Designing a nanobody against a ferredoxin

The target is a ferredoxin from Anaerolineaceae, or possibly one domain of it. Ferredoxins are iron-sulfur proteins that carry electrons.

Target sequence: MEGTLYQITERCTGCGVCRLWCPVKAIRGHKKSRHVILSSCISCGVCGRVCGFAAIIDDRGSLATRIAMRDWFKPAWDYGLCNGCGKCAEVCPAKCIEMVLTSEGTATHPFLSRPAMCIGCQFCKNCCEKMAIQSS

The binder is a 118-residue nanobody with this starting sequence: EVQLVESGGGLVQPGGSLRLSCTASGMDFYRFIMGWYRQAPGNQRELAATISHFDNTDYADSVKGRFTISRDKNTVYLQMNSLKPEDTAVYYCHLFYLDDDVDRLQYWGQGTQVTVSS

Predicted starting complex, target first:
Amino acid sequence: MEGTLYQITERCTGCGVCRLWCPVKAIRGHKKSRHVILSSCISCGVCGRVCGFAAIIDDRGSLATRIAMRDWFKPAWDYGLCNGCGKCAEVCPAKCIEMVLTSEGTATHPFLSRPAMCIGCQFCKNCCEKMAIQSS
Amino acid sequence: EVQLVESGGGLVQPGGSLRLSCTASGMDFYRFIMGWYRQAPGNQRELAATISHFDNTDYADSVKGRFTISRDKNTVYLQMNSLKPEDTAVYYCHLFYLDDDVDRLQYWGQGTQVTVSS
Repeated sequence: MEGTLYQITERCTGCGVCRLWCPVKAIRGHKKSRHVILSSCISCGVCGRVCGFAAIIDDRGSLATRIAMRDWFKPAWDYGLCNGCGKCAEVCPAKCIEMVLTSEGTATHPFLSRPAMCIGCQFCKNCCEKMAIQSS
Repeated sequence: EVQLVESGGGLVQPGGSLRLSCTASGMDFYRFIMGWYRQAPGNQRELAATISHFDNTDYADSVKGRFTISRDKNTVYLQMNSLKPEDTAVYYCHLFYLDDDVDRLQYWGQGTQVTVSS
């Protein structure tokens, strides 16, 4: 199982940005010291997307690439395909998806209620059995 | 226009408590890392505490266990307990946007004086 965890390398400067962005608080460290990723990591990848020092190795052993936040994945739903199951809201580690009433008021569907909290992990897209979720 | 309104500073005896607050307006600060820096006379400005929108916090070692940072939307608070004379400083609200591929945005408050003296 240890080969499936994200890792922080010696390139880490101890800036703490990755720790501040971790939605599950799986990163520990002090300023100016190499940080460490704990086993509670969920492999969401946000630490690699925000690291300005190329210090993050992903769960496949590859160097994670920093990505500007404007280019991170954010979900958009095809409501014609969506069945309203709510799995995307349950899996979201940033809790930025809410189930809200449809315009008819008889059912619920997912909505990206706090888009600024989205961390680009794609867990919502990957869990969707109806393939109703694409990048916005 | 971005505005920061700081409050809660003042004069307090050693062992006392103060609660600083800083409310930001003029844009959506949801993604900003919010925090407090402090500067004593003759010293460089130093971090006291920061908080992210996931409530991940960072504290200077000198304040750990005594200060608690929290946030609610565009307002950041610093609860300061067990204050010592060494905590005397101007405390600055600091907002920071973390996207290095876009213009980095920082905003500083005007500062609020905290004086701890008997």

The site includes the target's helical residues R19, L20, W21, M69, A116 and M117, with loop residues such as P23, K25 and R114. Both chains are numbered sequentially, without an antibody numbering scheme. All structures and binding outcomes here come from computation, and none is measured. Each variant is built on and compared with the incumbent, the best design so far. Substitutions are always in the binder.

What does S52→E do? In CDR2, S52 rests against the target's L20 and hydrogen-bonds to its backbone.

Result: A large predicted loss, with no reliable binding pose. Glutamate is probably too long for this spot, and its charge would be poorly placed against leucine.

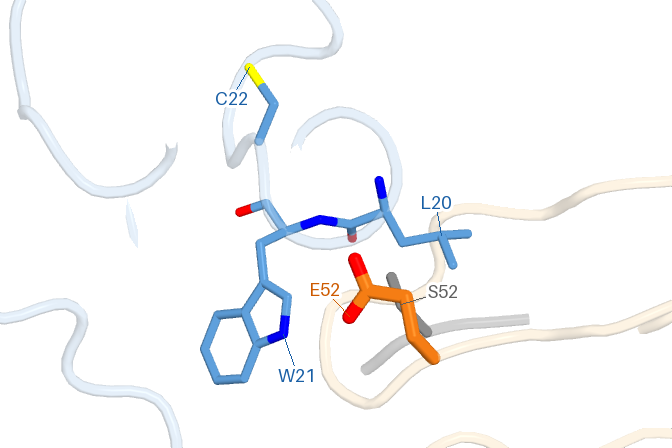
S52→E overlaid on the incumbent's pose near target L20, W21 and C22, with the old side chain gray, the new one orange and target residues blue. The close-ups each come from a single predicted structure, whose polar contacts are dashed; the text goes by what most predictions agree on, which may be fewer bonds.

How does D101→Y fare? This CDR3 aspartate only grazes the target's A68 and R70.

Result: The substitution is predicted to be tolerated, and the starting design stays. Tyrosine lies against R70 and hydrogen-bonds to it, but these contacts bring no evident benefit.

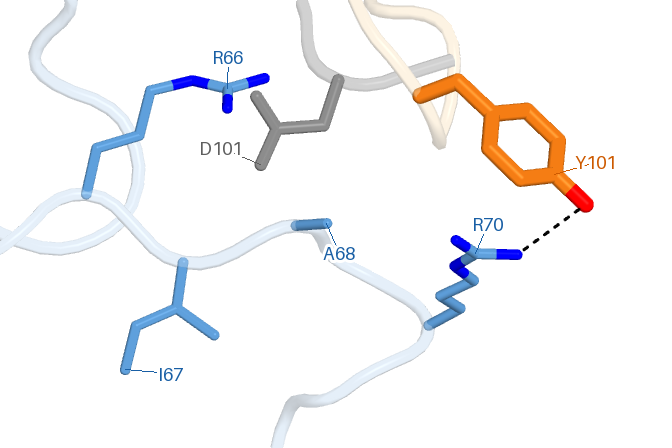
D101→Y with target R66, A68 and R70.

What about D58→E, lengthening the CDR2 side chain that forms a salt bridge with target R19?

Result: The modelled interface is essentially unchanged, and the substitution is not kept. Glutamate retains the bridge and leans on target R19 and K31, so either acid seems to serve.

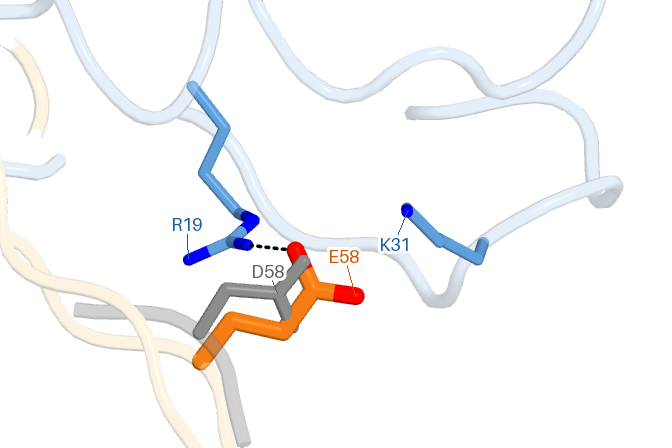
D58→E with target R19 and K31.

What happens with Y30→E/D101→Y? Y30, in CDR1, lies against target R114, A116 and M117, while D101 skims A68 and R70.

Result: The modelled interface improves, making this variant the incumbent. E30 forms a salt bridge with R114 and still touches M117, while Y101 just brushes target R66. Since D101→Y alone made little difference, the new charge pair is the likelier cause.

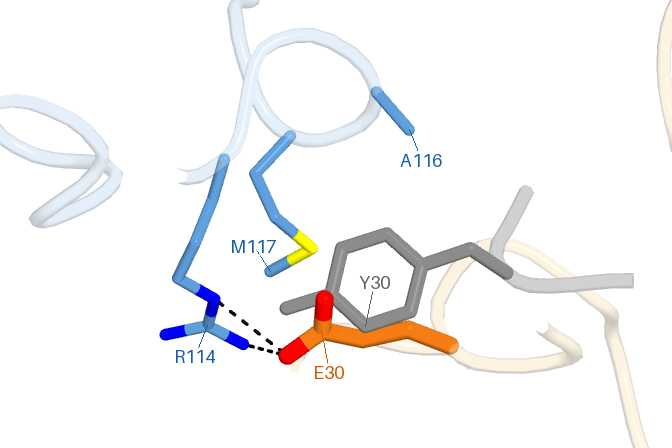
Y30→E with target R114, A116 and M117.

How does the complex respond to D100→E? In the incumbent, this CDR3 aspartate forms a salt bridge with target R66.

Result: A predicted gain, and E100 is carried forward. The bridge gives way to a hydrogen bond between the backbones of E100 and target M69. Binder F96 now meets target V17, and L98 meets V50 and M69, although binder R31 and T57 lose hydrogen bonds. The benefit may come from CDR3 settling onto nonpolar surface.

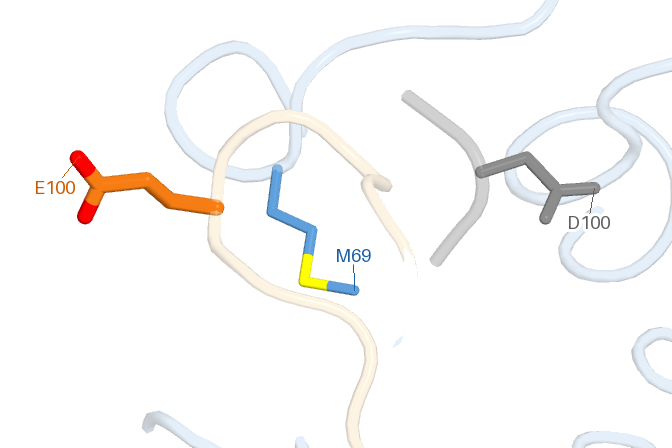
D100→E near target M69, with the previous binder overlaid on the new pose.

What follows from R31→I/D58→G? Binder R31, in CDR1, lies against target W21 and M69, and D58 pairs with R19.

Result: The pair is predicted to be severely damaging, leaving no credible pose. Glycine cannot form the salt bridge, and isoleucine lacks arginine's reach and charge. Either could be responsible.

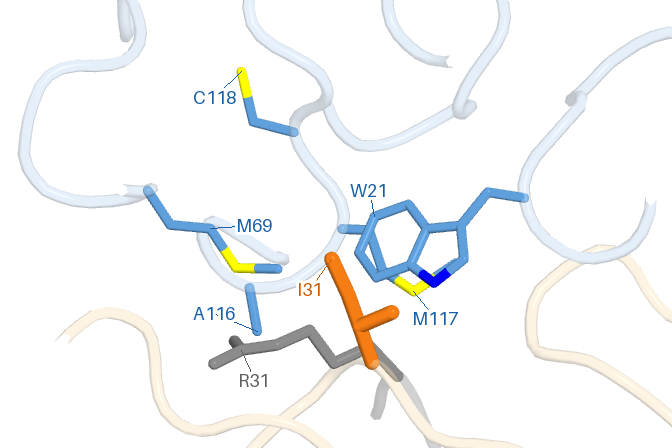
R31→I overlaid on the incumbent's pose near target W21, M69 and M117.

How does L98→V/Y101→L behave in CDR3? L98 nestles among target V17, W21, V50 and M69, whereas Y101 lightly touches R66, A68 and R70.

Result: The modelled interface deteriorates sharply. V98 reaches only V17, and L101 skims R66. New backbone hydrogen bonds to R66 appear, but binder F96 loses V17 and V102 loses V50. Valine may be too short for this hydrophobic patch, though its effect is not isolated.

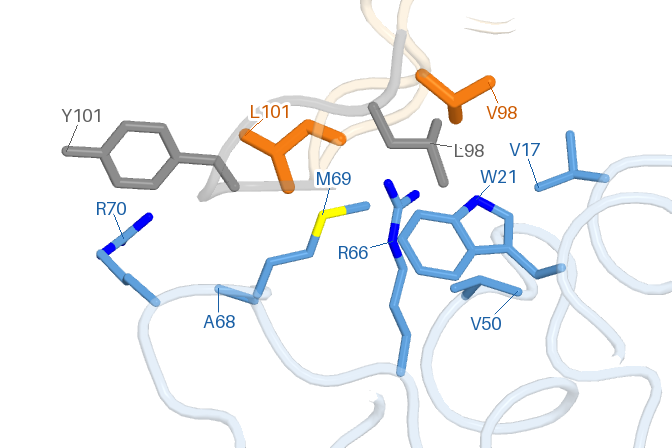
L98→V/Y101→L with target V17, W21, V50, R66 and M69.

What does R31→D/N56→F bring? R31 rests on target W21 and M69. In CDR2, N56 hydrogen-bonds to the backbone of R19, L20 and C22 and touches L20 and K25.

Result: These substitutions are predicted to diminish binding greatly, and no dependable pose emerges. Aspartate reverses a charge and phenylalanine cannot make asparagine's hydrogen bonds, but this variant cannot apportion the blame.

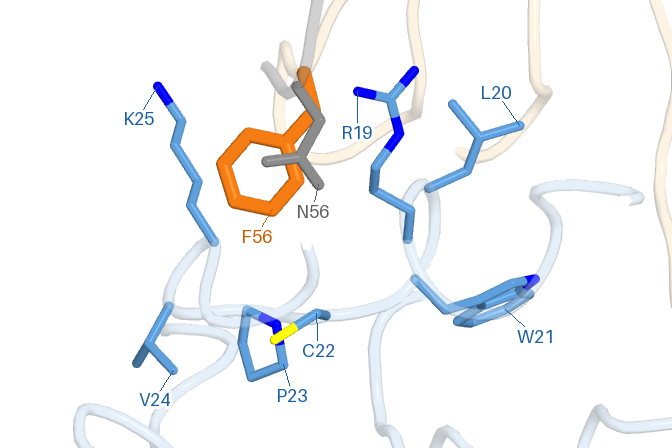
N56→F with target R19, L20, C22 and K25.

What is the effect of S52→F/L98→Q? S52 hydrogen-bonds to the backbone of target L20, and L98 contacts V17, W21, V50 and M69.

Result: A large predicted loss, with the binder's placement uncertain. A ring at 52 may crowd L20, as glutamate may have, while glutamine puts a polar group into nonpolar surroundings.

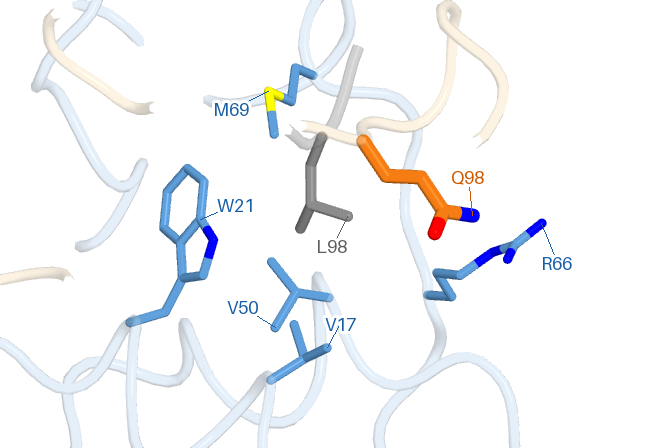
L98→Q overlaid on the incumbent's pose near target V17, W21, V50 and M69.

How does R31→D/H53→V/V102→E turn out? R31 touches target W21 and M69, H53 in CDR2 lies against W21 and M117, and V102 in CDR3 contacts V50, R66 and A68.

Result: The combination is predicted to destabilize the complex badly, and no trustworthy pose is found. Lost packing around W21 or a new charge beside V50 could each contribute.

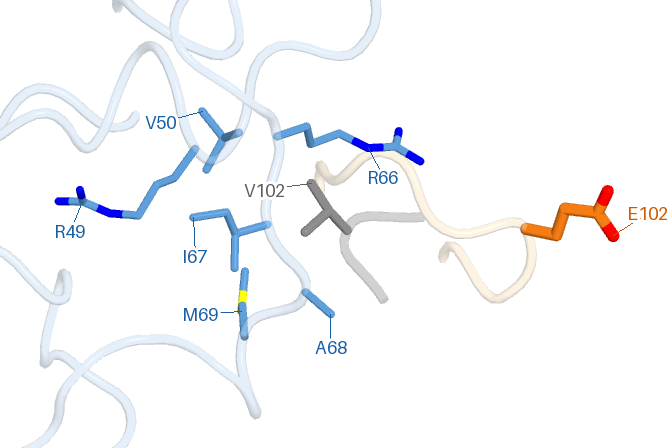
V102→E overlaid on the incumbent's pose near target V50, R66 and A68.

What about D58→L/E100→R/Y101→L? D58 pairs with target R19, the E100 backbone bonds to M69, and Y101 grazes R66, A68 and R70.

Result: The modelled interface deteriorates severely, with no convincing pose. Leucine forfeits the R19 bridge, and R100 may be repelled by the target's nearby arginines, though neither is tested separately.

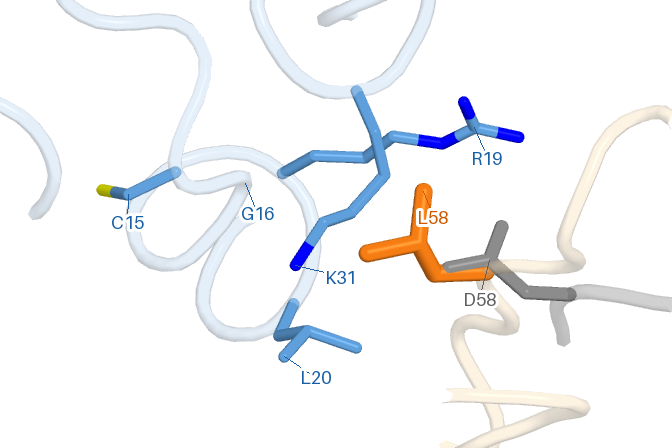
D58→L with target R19, L20 and K31.

What does R31→D do by itself to the side chain resting on target W21 and M69?

Result: It is predicted to be highly damaging. D31 touches only A116, and binder F96 and L98 lose V17 and V50, despite new polar contacts with target K25 and R66. Arginine's long side chain probably supplies packing that aspartate cannot. This substitution could suffice to explain both earlier losses that included it.

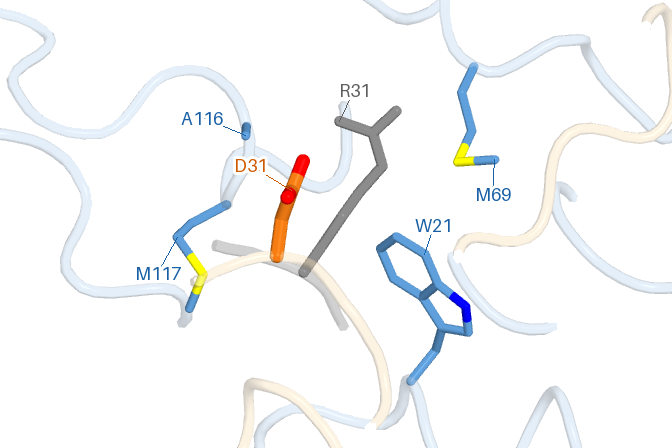
R31→D with target W21, M69 and A116.

How does F54→I/E100→L/V102→Y fare? F54, in CDR2, sits among target W21, P23, A94, M117 and I119. E100 bonds to M69 through its backbone, and V102 touches V50, R66 and A68.

Result: The predicted loss is large, and the pose cannot be established. Isoleucine may underfill the ring's pocket, but the CDR3 substitutions could matter too.

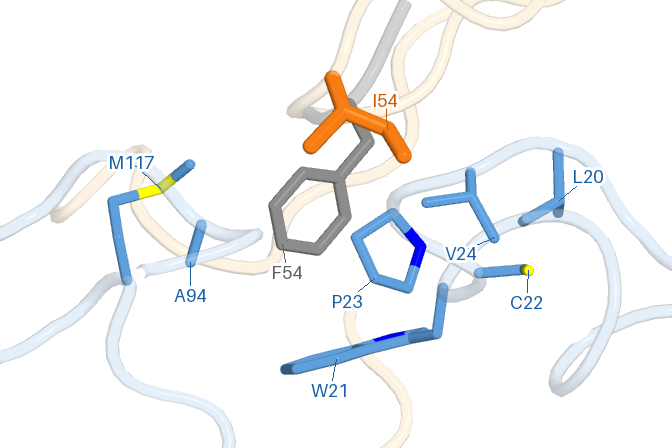
F54→I overlaid on the incumbent's pose near target W21, P23, A94 and M117.

What happens with V102→T alone, which swaps a methyl for a hydroxyl beside target V50, R66 and A68?

Result: It is predicted to diminish binding sharply. T102 keeps no lasting contact with the target, and binder F96 and L98 lose V17 and V50. The added polarity may loosen CDR3 in this pose.

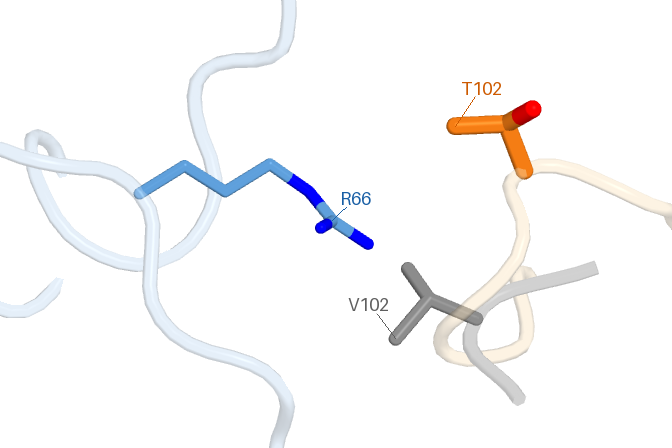
V102→T near target R66, with the incumbent overlaid on the variant's pose.

What comes of I33→P/N56→F/V102→T? I33, in CDR1, touches target L20. N56 hydrogen-bonds to the backbone of R19, L20 and C22, and V102 contacts V50, R66 and A68.

Result: The modelled interface improves, and this variant becomes the incumbent. The pose shifts, putting P33 against L20 and W21 and F56 against P23 and K25, while T102 has no stable contact. Binder F32 meets M69, and H53 gains hydrogen bonds to the backbone of L20 and M117. S52 loses its hydrogen bond, R31 leaves W21, and L98 leaves M69. The new seating may explain why T102 is now accommodated, but no single substitution can be credited.

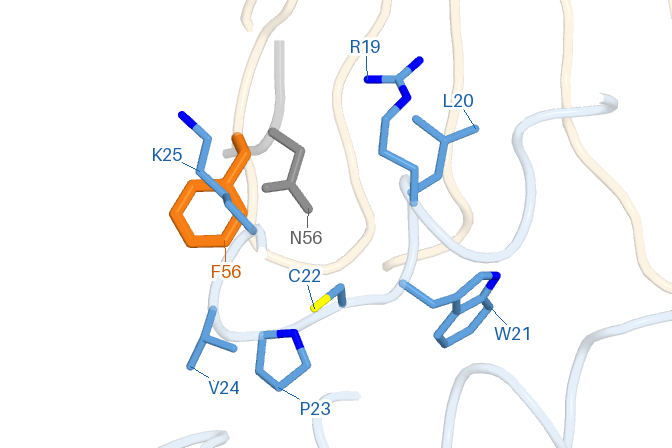
N56→F with target L20, C22, P23 and K25.

The best design overall carries Y30→E/I33→P/N56→F/D100→E/D101→Y/V102→T. It shows a large predicted gain over the start, with moderate confidence in its modelled interface.

Final sequence: EVQLVESGGGLVQPGGSLRLSCTASGMDFERFPMGWYRQAPGNQRELAATISHFDFTDYADSVKGRFTISRDKNTVYLQMNSLKPEDTAVYYCHLFYLDEYTDRLQYWGQGTQVTVSS

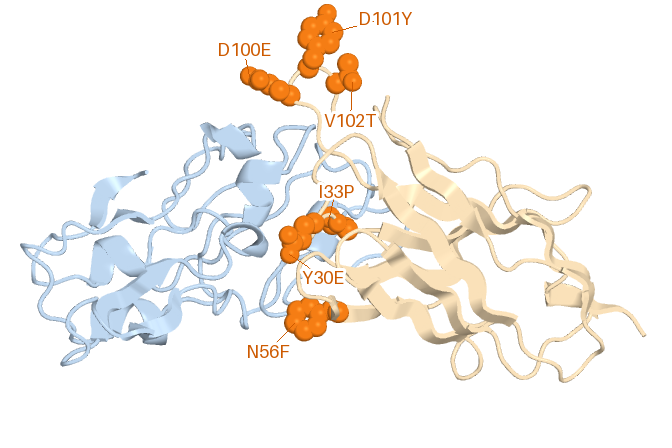
The final complex, with the target pale blue, the binder pale orange and the substituted side chains as orange spheres.

The predictions favor nonpolar and aromatic coverage of the target's L20, W21, P23 and M117, supplied by binder P33, H53, F54 and F56. They also favor a small residue at 52, the long arginine at 31, and leucine at 98 against target V50, although the evidence for 53, 54 and 98 comes only from combined substitutions and contacts.

Around this core, the predictions favor acids facing the target's arginines: aspartate or glutamate at 58 for R19, and E100, which ends up paired with R70. E30 appears helpful in the earlier pose, but its bridge to R114 is absent from the final one. Avoid a bulky or charged residue at 52 and aspartate at 31, and be wary of removing the acid at 58. Preferences can depend on the pose: threonine at 102 is predicted to be damaging alone, yet belongs to the best combination.